Side-chain swaps in a minibinder against a Nocardia DUF1877 family protein

The target is a DUF1877 family protein from Nocardia.

Target sequence: MGAVMSFSRVSTAELEMAMRHKDIAEEFLAGYEPSADDPSGYLDKAWGGLNYLLEAAGTGVDLFFTPTPLPIGEYNGWTAQEVARTAEILSKTPFSKLAEHYNGVRMVEAQVYPNLWGDTRNDGLGYLREYYTKLVAVFQHAAEHDAGLLQHFG

Starting binder sequence: DDDEREEIEEVFDDYREELLEIYREVKAAQDGGGPLTPASKRKVRSDIRDFLYRVGFLDNLDEDEKQVRVDKMILSVLRNR

Predicted complex (target, then binder):
Amino acid sequence: MGAVMSFSRVSTAELEMAMRHKDIAEEFLAGYEPSADDPSGYLDKAWGGLNYLLEAAGTGVDLFFTPTPLPIGEYNGWTAQEVARTAEILSKTPFSKLAEHYNGVRMVEAQVYPNLWGDTRNDGLGYLREYYTKLVAVFQHAAEHDAGLLQHFG
Amino acid sequence: DDDEREEIEEVFDDYREELLEIYREVKAAQDGGGPLTPASKRKVRSDIRDFLYRVGFLDNLDEDEKQVRVDKMILSVLRNR
């Protein structure tokens, strides 16, 4: 059993309503389905490793402390402003700059989820590269639409 | 997992004041206003992890399960800060 993180594009209006009222948030989330044309915002279990590298590279991007929690557990909201700012930073941060900070031993010592980074049989760096591409794409797409993001962690 | 989410919420409710105080003390010790610095974020995580160990919420879990509970508890703290 593991914890995964995903992002889905939402309009600013939808996000503002979902943040104000628990009942409205529940009804919205029950019926919400992103467009089939949206890039996948599914990060699998990569969120901890990506967050570690983004911090180590000094980007200021933070997947946990930036968004505002919804009144429903496991969901957080990123405003359009937060999305646009983050997308701009990500556009200037090629994965090669994140890769410079990859160190499996240090990541295990820092208790980065999941506890696989120290095992050299795992391609942890390749795993993070794959999901960084998805993270950048979902933020850039949402920013292009002047939209926010719903984040699910669970 | 609805069962895990409910357990996290129950433990947060049981220890609400202690958990929020961890966040507030780290925030207060940080110089200046604004978002938590990276060092302060690590301190919050470490202190919450230590607290959850002390109350037994991390007992009989592997390292991955512990890290997930700590991170989910951090989000509960942030929701209520």
């Amino acid at each position: 059993m593991g914890a995964v993180m995903s992002f889905s594009r939402v309009s600013t209006a939808e996000l503002e309503m979902a943040m104000r009222h628990k009942d409205i948030a529940e009804e919205f989330l029950a019926g919400y389905e992103p467009s089939a044309d949206d890039p996948s915002g599914y990060l699998d279990k990569a969120w901890g490793g990506l967050n570690y590298l983004l911090e180590a590279a000094g980007t200021g991007v933070d997947l946990f402390f930036t968004p505002t929690p919804l009144p429903i557990g496991e969901y957080n909201g990123w405003t359009a402003q937060e999305v646009a700012r983050t997308a701009e930073i990500l556009s200037k941060t090629p994965f090669s700059k994140l890769a410079e900070h990859y160190n499996g031993v240090r990541m295990v010592e820092a208790q980065v989820y999941p506890n696989l980074w120290g095992d050299t049989r795992n391609d942890g760096l390749g795993y993070l590269r794959e999901y960084y591409t998805k993270l950048v794409a979902v933020f850039q797409h949402a920013a292009e639409h002047d939209a926010g993001l719903l984040q699910h962690f669970g | 997992d609805d069962d895990e989410r409910e357990e996290i919420e129950e433990v947060f409710d049981d220890y609400r004041e202690e958990l929020l105080e961890i966040y507030r003390e780290v925030k207060a010790a940080q110089d200046g206003g604004g978002p938590l610095t990276p060092a302060s974020k690590r301190k919050v995580r470490s202190d919450i992890r230590d607290f959850l160990y002390r109350v037994g919420f991390l007992d009989n879990l592997d390292e991955d399960e512990k890290q997930v509970r700590v991170d989910k508890m951090i989000l509960s703290v942030l929701r209520n800060r």

Every structure and binding outcome here is a computed prediction, and none comes from an experiment.

1. What does K72P, in the binder's third helix, do to the starting design? Predicted binding is greatly reduced. Binder Lys72 lies against target Phe153 and Gly154, while the variant cannot be placed reliably on the target. Proline lacks the backbone NH that a helix uses for hydrogen bonding, so it probably distorts this helix. The starting design remains the baseline.

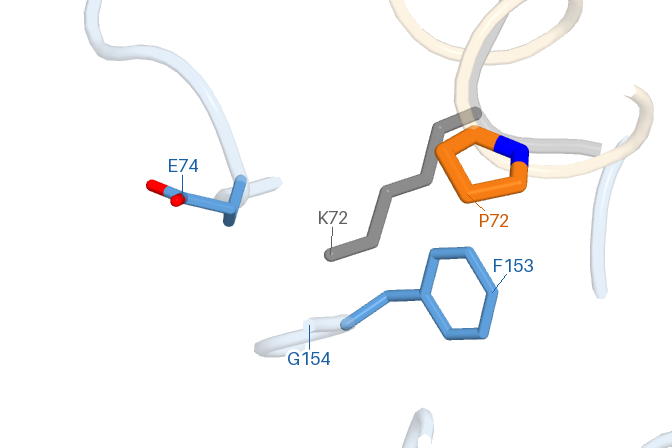
The K72P swap, with the old side chain in gray, the new one in orange and target Glu74, Phe153 and Gly154 in blue. In every panel, a dashed line is a polar contact in that particular model; only those that persist from model to model count as bonds in the text.

2. How does the binder fare with P38Y in its second helix and R79F in its third? This variant ranks far lower and is dropped. In the baseline, binder Pro38 touches target Glu55 and binder Arg79 touches target Pro69. With two aromatic rings in their place, no dependable complex emerges. Either ring might be too bulky for its site.

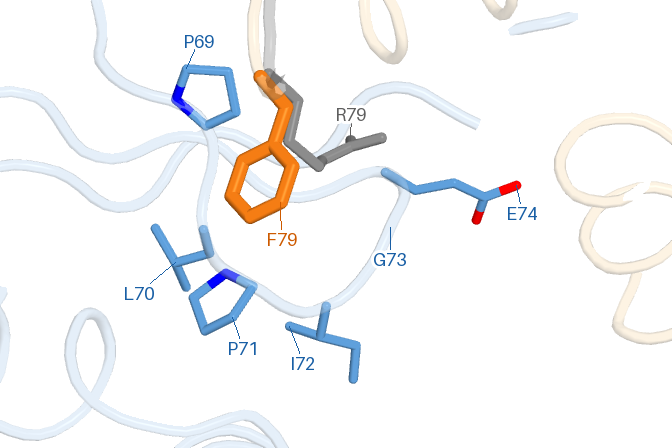
R79F, shown with the target stretch from Pro69 to Glu74.

3. What follows from R42K and R45L, both in the second helix? The pair is predicted to impair binding and is not kept. Binder Arg42 forms a salt bridge with target Glu55, which the shorter lysine hardly reaches despite having the same charge. Binder position 45 has no lasting target contact as either residue. A new hydrogen bond from binder Arg49 to target Gln111 apparently fails to compensate.

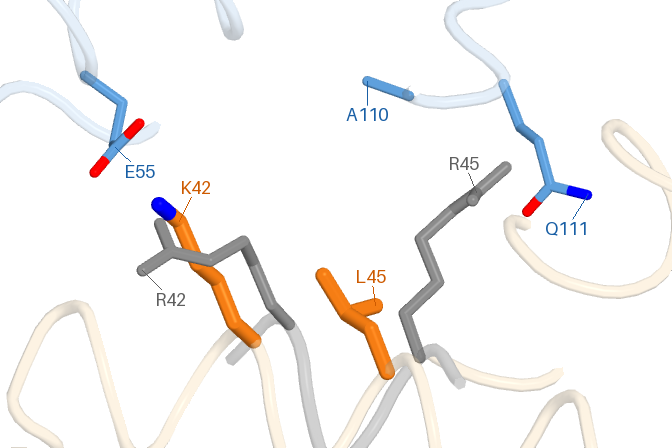
R42K and R45L, with target Glu55, Ala110 and Gln111.

4. What does R79N do at the end of the third helix? Predicted binding is improved, and this variant becomes the baseline. The smaller, neutral side chain rests on target Pro71 instead of Pro69, and binder Arg5 gains a salt bridge to target Glu26. Meanwhile, binder Arg42 loses its bridge to target Glu55, and binder Lys41 keeps its bridge to target Asp62 but no longer packs against it. The benefit may come from this wider rearrangement.

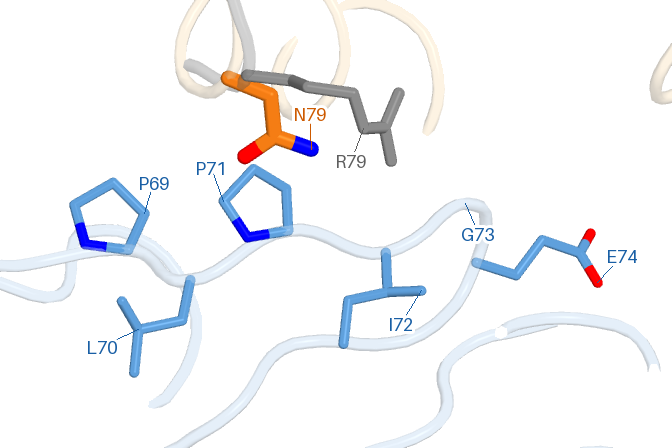
R79N, with target Pro69 through Glu74, including Pro71.

5. How does K41I in the second helix compare? It ranks lower, so Lys41 stays. Isoleucine touches the same target residues, Asp62 and Phe65, but cannot form the salt bridge to Asp62, a likely reason for the decline. Elsewhere, binder Pro38 and Glu63 lose contacts, and target Glu74 gains a bridge to binder Arg5 but also comes near the like charge of binder Asp2.

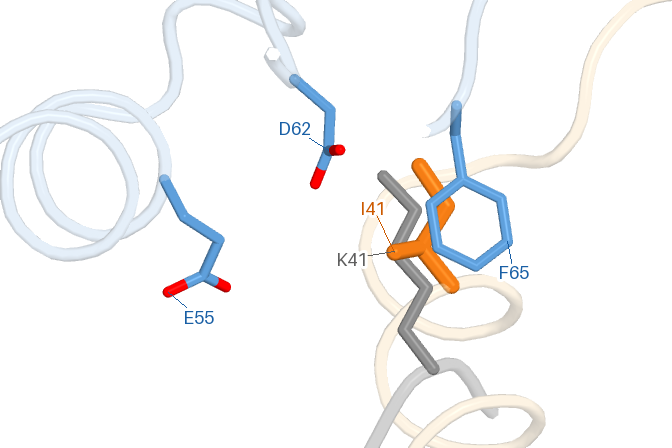
K41I, with target Glu55, Asp62 and Phe65.

6. What happens with R49Q in the second helix and L78R in the third? Predicted binding is reduced, and the baseline stands. Binder Gln49 hydrogen bonds to target Gln111, where arginine only packed. Binder Arg78 keeps leucine's contact with target Phe65 and adds hydrogen bonds to target Asn76 and the Phe64 backbone. Losses elsewhere may outweigh these gains: binder Arg5, Asp71 and Asn79 give up their respective interactions with target Glu26, Phe153 and Pro71.

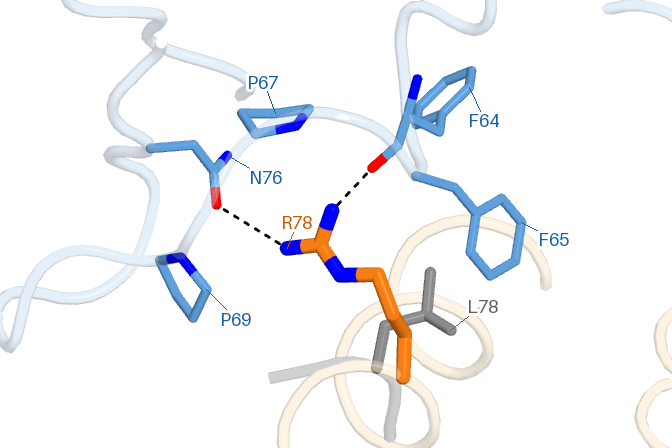
L78R, with target Phe64, Phe65, Pro67, Pro69 and Asn76.

7. What is the effect of Q67H in the third helix? The swap is predicted to diminish binding and is set aside. Like glutamine, histidine lies against target Gln111 and Tyr113, and it also hydrogen bonds to the Gln111 backbone. Binder Glu63 loses touch with target Asn115, but these contacts do not clearly explain the result.

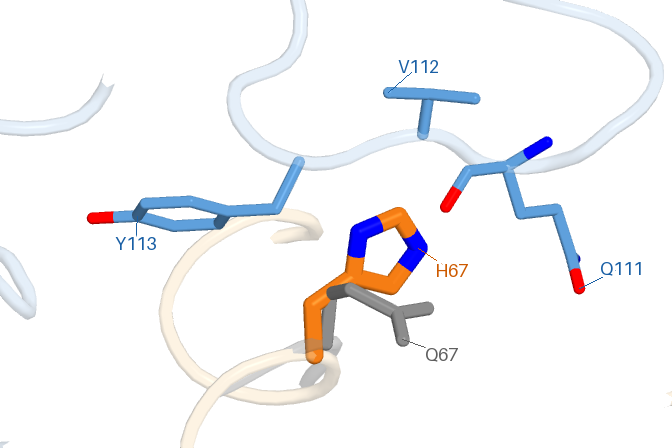
Q67H, with target Gln111, Val112 and Tyr113.

8. What if K41M and D64M put methionines in the second and third helices? The variant ranks much lower and is discarded. In the baseline, binder Lys41 pairs with target Asp62, while binder Asp64 fits against the target loop from Tyr113 to Asn115 and hydrogen bonds to its backbone. Methionine is poorly suited to either polar role, which may be why no convincing complex is predicted.

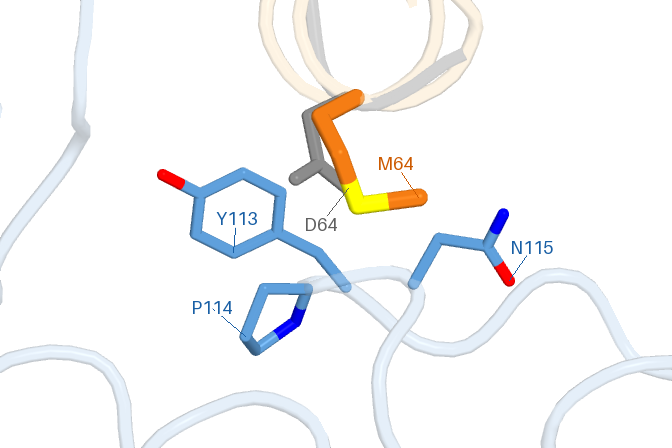
D64M, with the variant laid onto the earlier design's pose beside target Tyr113, Pro114 and Asn115.

9. How do R5L in the first helix and K72F in the third perform together? Predicted binding is reduced, so neither is kept. Binder Arg5 bridges to target Glu26 and rests on target Glu74, whereas leucine only grazes Glu74. Binder Phe72 retains lysine's contact with target Phe153 and adds target Ala3. The lost charge pair may matter more than the extra nonpolar contact.

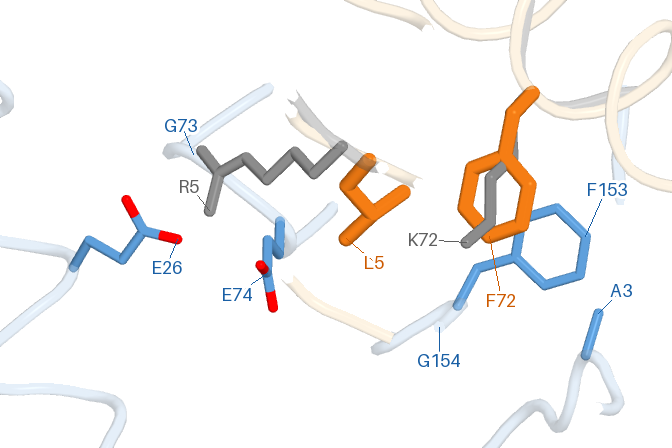
K72F and R5L, with target Ala3, Glu26, Glu74 and Phe153.

10. What comes of R42H in the second helix with V68I in the third? Together they are predicted to boost binding, and both enter the baseline. Binder His42 packs against and hydrogen bonds to target Glu55, which Arg42 now scarcely reaches. Binder Ile68, one carbon larger than valine, keeps target Ala3 and Tyr113 and extends to Gly2. Both look like closer fits, though their contributions cannot be separated.

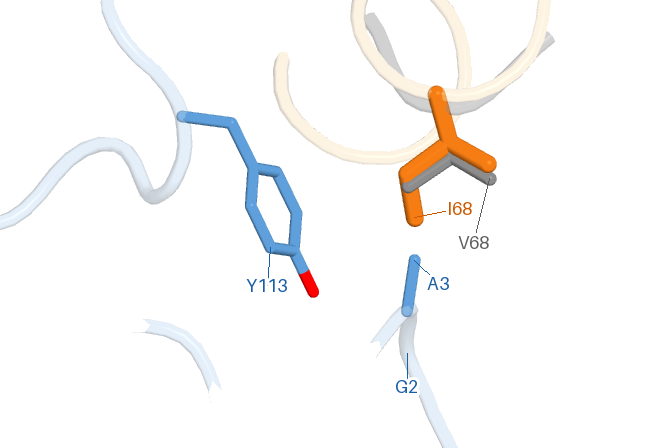
V68I, with target Gly2, Ala3 and Tyr113.

11. Where does a variant with K41H and D64V rank? It ranks far lower, leaving the baseline as it is. The binder no longer has a well-defined position on the target. Mostly neutral histidine is unlikely to replace the salt bridge from binder Lys41 to target Asp62, and valine's side chain cannot hydrogen bond to the target Asn115 backbone as binder Asp64 does.

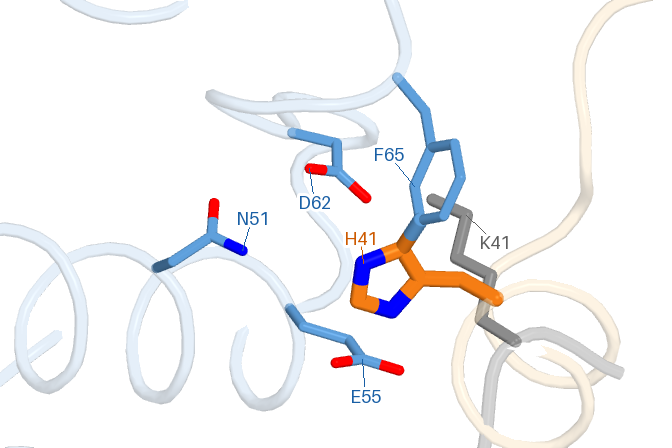
K41H, with target Asn51, Glu55, Asp62 and Phe65.

12. What does D71G do in the middle of the third helix? Predicted binding is sharply reduced, and the swap is rejected. Binder Asp71 sits against target Trp47 and Phe153, while glycine only brushes target Phe64 and Phe153. Binder Gln67 also loses its hydrogen bonds to the target backbone at Gln111 and Tyr113. Removing the side chain probably leaves a gap beside the aromatic rings and may loosen the helix.

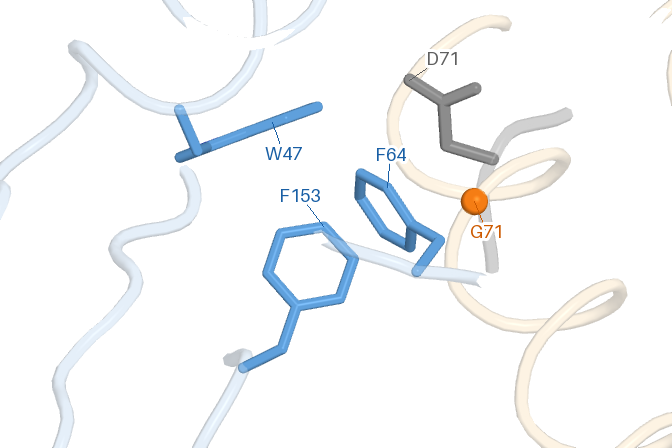
D71G, with target Trp47, Phe64 and Phe153.

13. How does the binder respond to R5E with I74F in the third helix? The pair is predicted to impair binding severely and is dropped. Reversing the charge at binder position 5 removes the bridge to target Glu26 and puts an acid beside target Glu74, where repulsion is likely. Binder Ile74 touches target Phe65, but the larger phenylalanine finds no stable partner. Either change could be responsible.

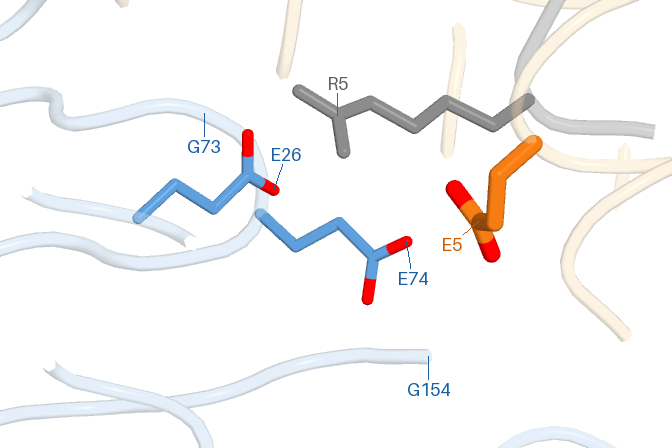
R5E, with target Glu26, Gly73, Glu74 and Gly154.

14. What about E63M and L75D, both in the third helix? This variant ranks much lower and is not carried forward. Binder Glu63 only skims target Gln111 and Asn115, whereas binder Leu75 nestles against target Phe64 and Phe153. The variant yields no trustworthy complex. Burying a charge against those rings is the likelier cause, although L75D is not tried alone.

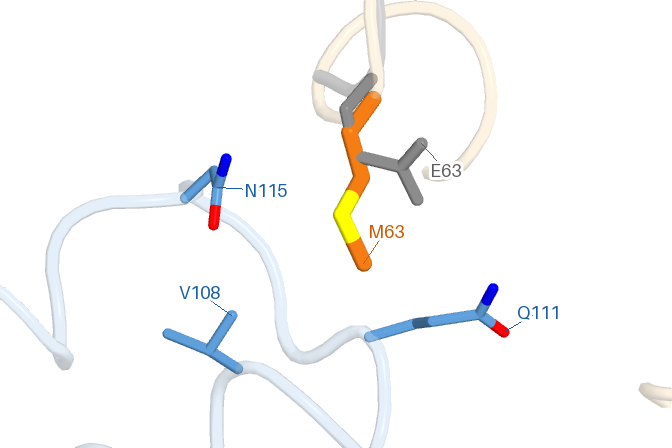
E63M, with the variant laid onto the earlier design's pose beside target Val108, Gln111 and Asn115.

15. What do P38R and K41Y do in the second helix? Predicted binding is greatly reduced, so the baseline holds. Where binder Pro38 simply touched target Glu55, arginine bridges to both Glu55 and Asp62. Binder Tyr41 trades lysine's salt bridge for packing and a backbone hydrogen bond at target Phe64. However, the binder shifts, and its His42 and Arg49 lose target Glu55 and Gln111, respectively. The new contacts may come at the expense of the overall fit.

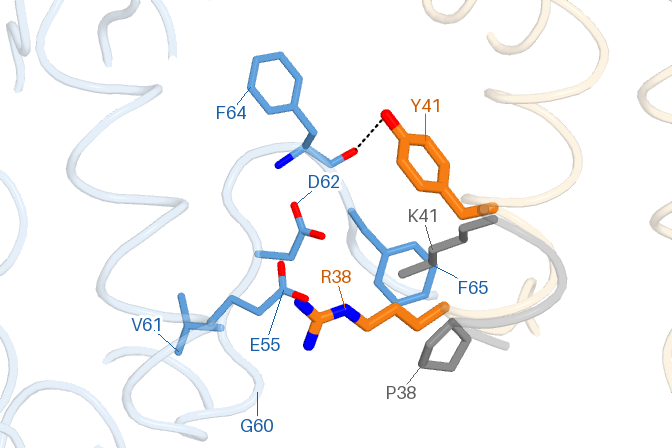
K41Y and P38R, with the old binder laid onto the new pose beside target Glu55, Asp62, Phe64 and Phe65.

16. How does R5K combined with D71I turn out? It ranks far lower, and neither swap stays. Binder Lys5 bridges to target Glu74 instead of Glu26. Binder Ile71 keeps aspartate's contacts with target Trp47 and Phe153 and adds Phe64, a seemingly suitable match. Yet the binder moves, losing interactions at its His42, Gln67 and Ile68, which may account for the drop.

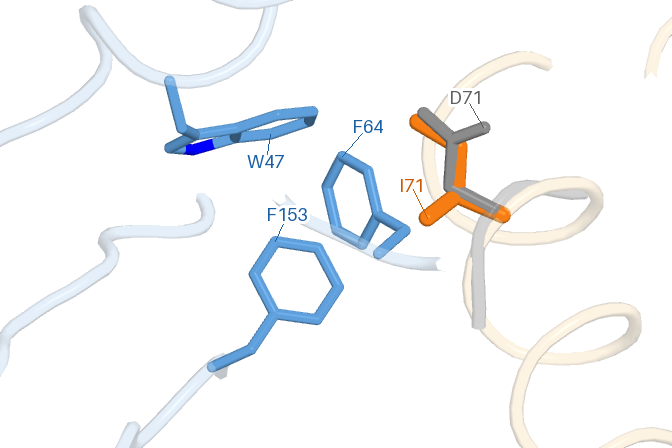
D71I, with target Trp47, Phe64 and Phe153.

17. What results from R5L with H42N? The variant is predicted to diminish binding markedly and is set aside. Binder Leu5 still touches target Glu74 but cannot bridge to Glu26, and binder Asn42 loses histidine's hold on target Glu55. Binder Gln67 also loses its hydrogen bond to the target Tyr113 backbone. These polar losses plausibly add up.

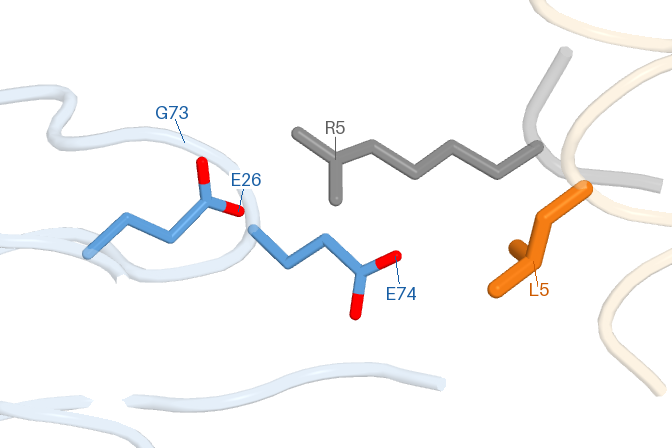
R5L, with target Glu26, Gly73 and Glu74.

18. What do D71Y and L78M do in the third helix? Predicted binding is improved, and both join the baseline. Binder Tyr71 adds target Phe64 to aspartate's contacts with Trp47 and Phe153, while binder Met78 keeps leucine's contact with target Phe65. Target Gln111 loses binder Arg49 but gains a hydrogen bond to binder Glu63, and binder Arg81 bonds to the target Pro67 backbone. A ring may suit the aromatic cluster, but isoleucine reached the same residues in a much poorer variant, and neither swap here is tested alone.

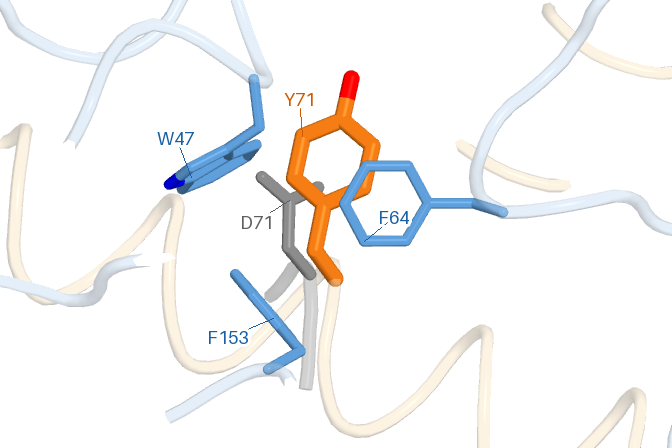
D71Y, with target Trp47, Phe64 and Phe153.

19. How does a variant with R5T and Q67M compare? It ranks far lower and is not kept. Its position on the target is uncertain. Threonine cannot reproduce the salt bridge from binder Arg5 to target Glu26, and methionine lacks the amide that suits binder Gln67 to bonding with the target Gln111 backbone. Either loss could contribute.

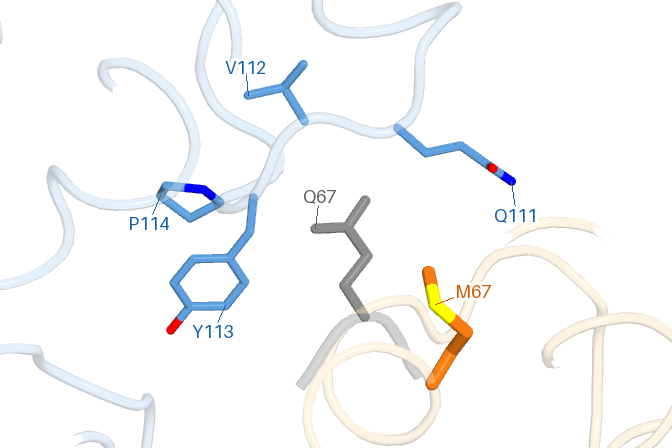
Q67M, with the variant laid onto the earlier design's pose beside target Gln111 through Pro114.

The best design overall is variant 18, which carries R42H, V68I, D71Y, L78M and R79N. It ranks far higher than the starting design, and its interface is predicted with confidence.

Final binder sequence: DDDEREEIEEVFDDYREELLEIYREVKAAQDGGGPLTPASKHKVRSDIRDFLYRVGFLDNLDEDEKQIRVYKMILSVMNNR

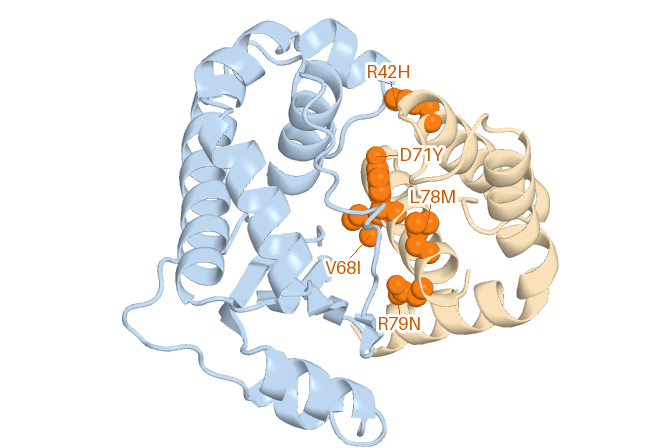
The whole final complex, with the target in pale blue, the binder in pale orange and the side chains that differ from the start as orange spheres.

Against this target, the predictions favor a third helix with a largely nonpolar face. Binder Tyr71 and Leu75 cover the cluster of target Trp47, Phe64 and Phe153, and binder Ile68 meets target Gly2, Ala3 and Tyr113. Binder Ile74 and Met78 join Leu36 and Val44 around target Phe65. At the helix's end, the small, neutral Asn79 is favored over arginine, the only gain traced to a single swap.

Around that core, the predictions favor specific polar partners: binder Lys41 for target Asp62, binder His42 for target Glu55, binder Arg5 for target Glu26, and binder Asp64 and Gln67 for the backbone of the target loop from Gln111 to Asn115. Single swaps support Lys41 and Gln67, while the evidence for the others comes from pairs.

The predictions disfavor glycine at binder position 71 and proline at 72. Less certainly, they also disfavor an acid at binder position 5 or 75. Extra hydrogen bonds or salt bridges are not enough to improve predicted binding, so each should be weighed against the contacts lost elsewhere.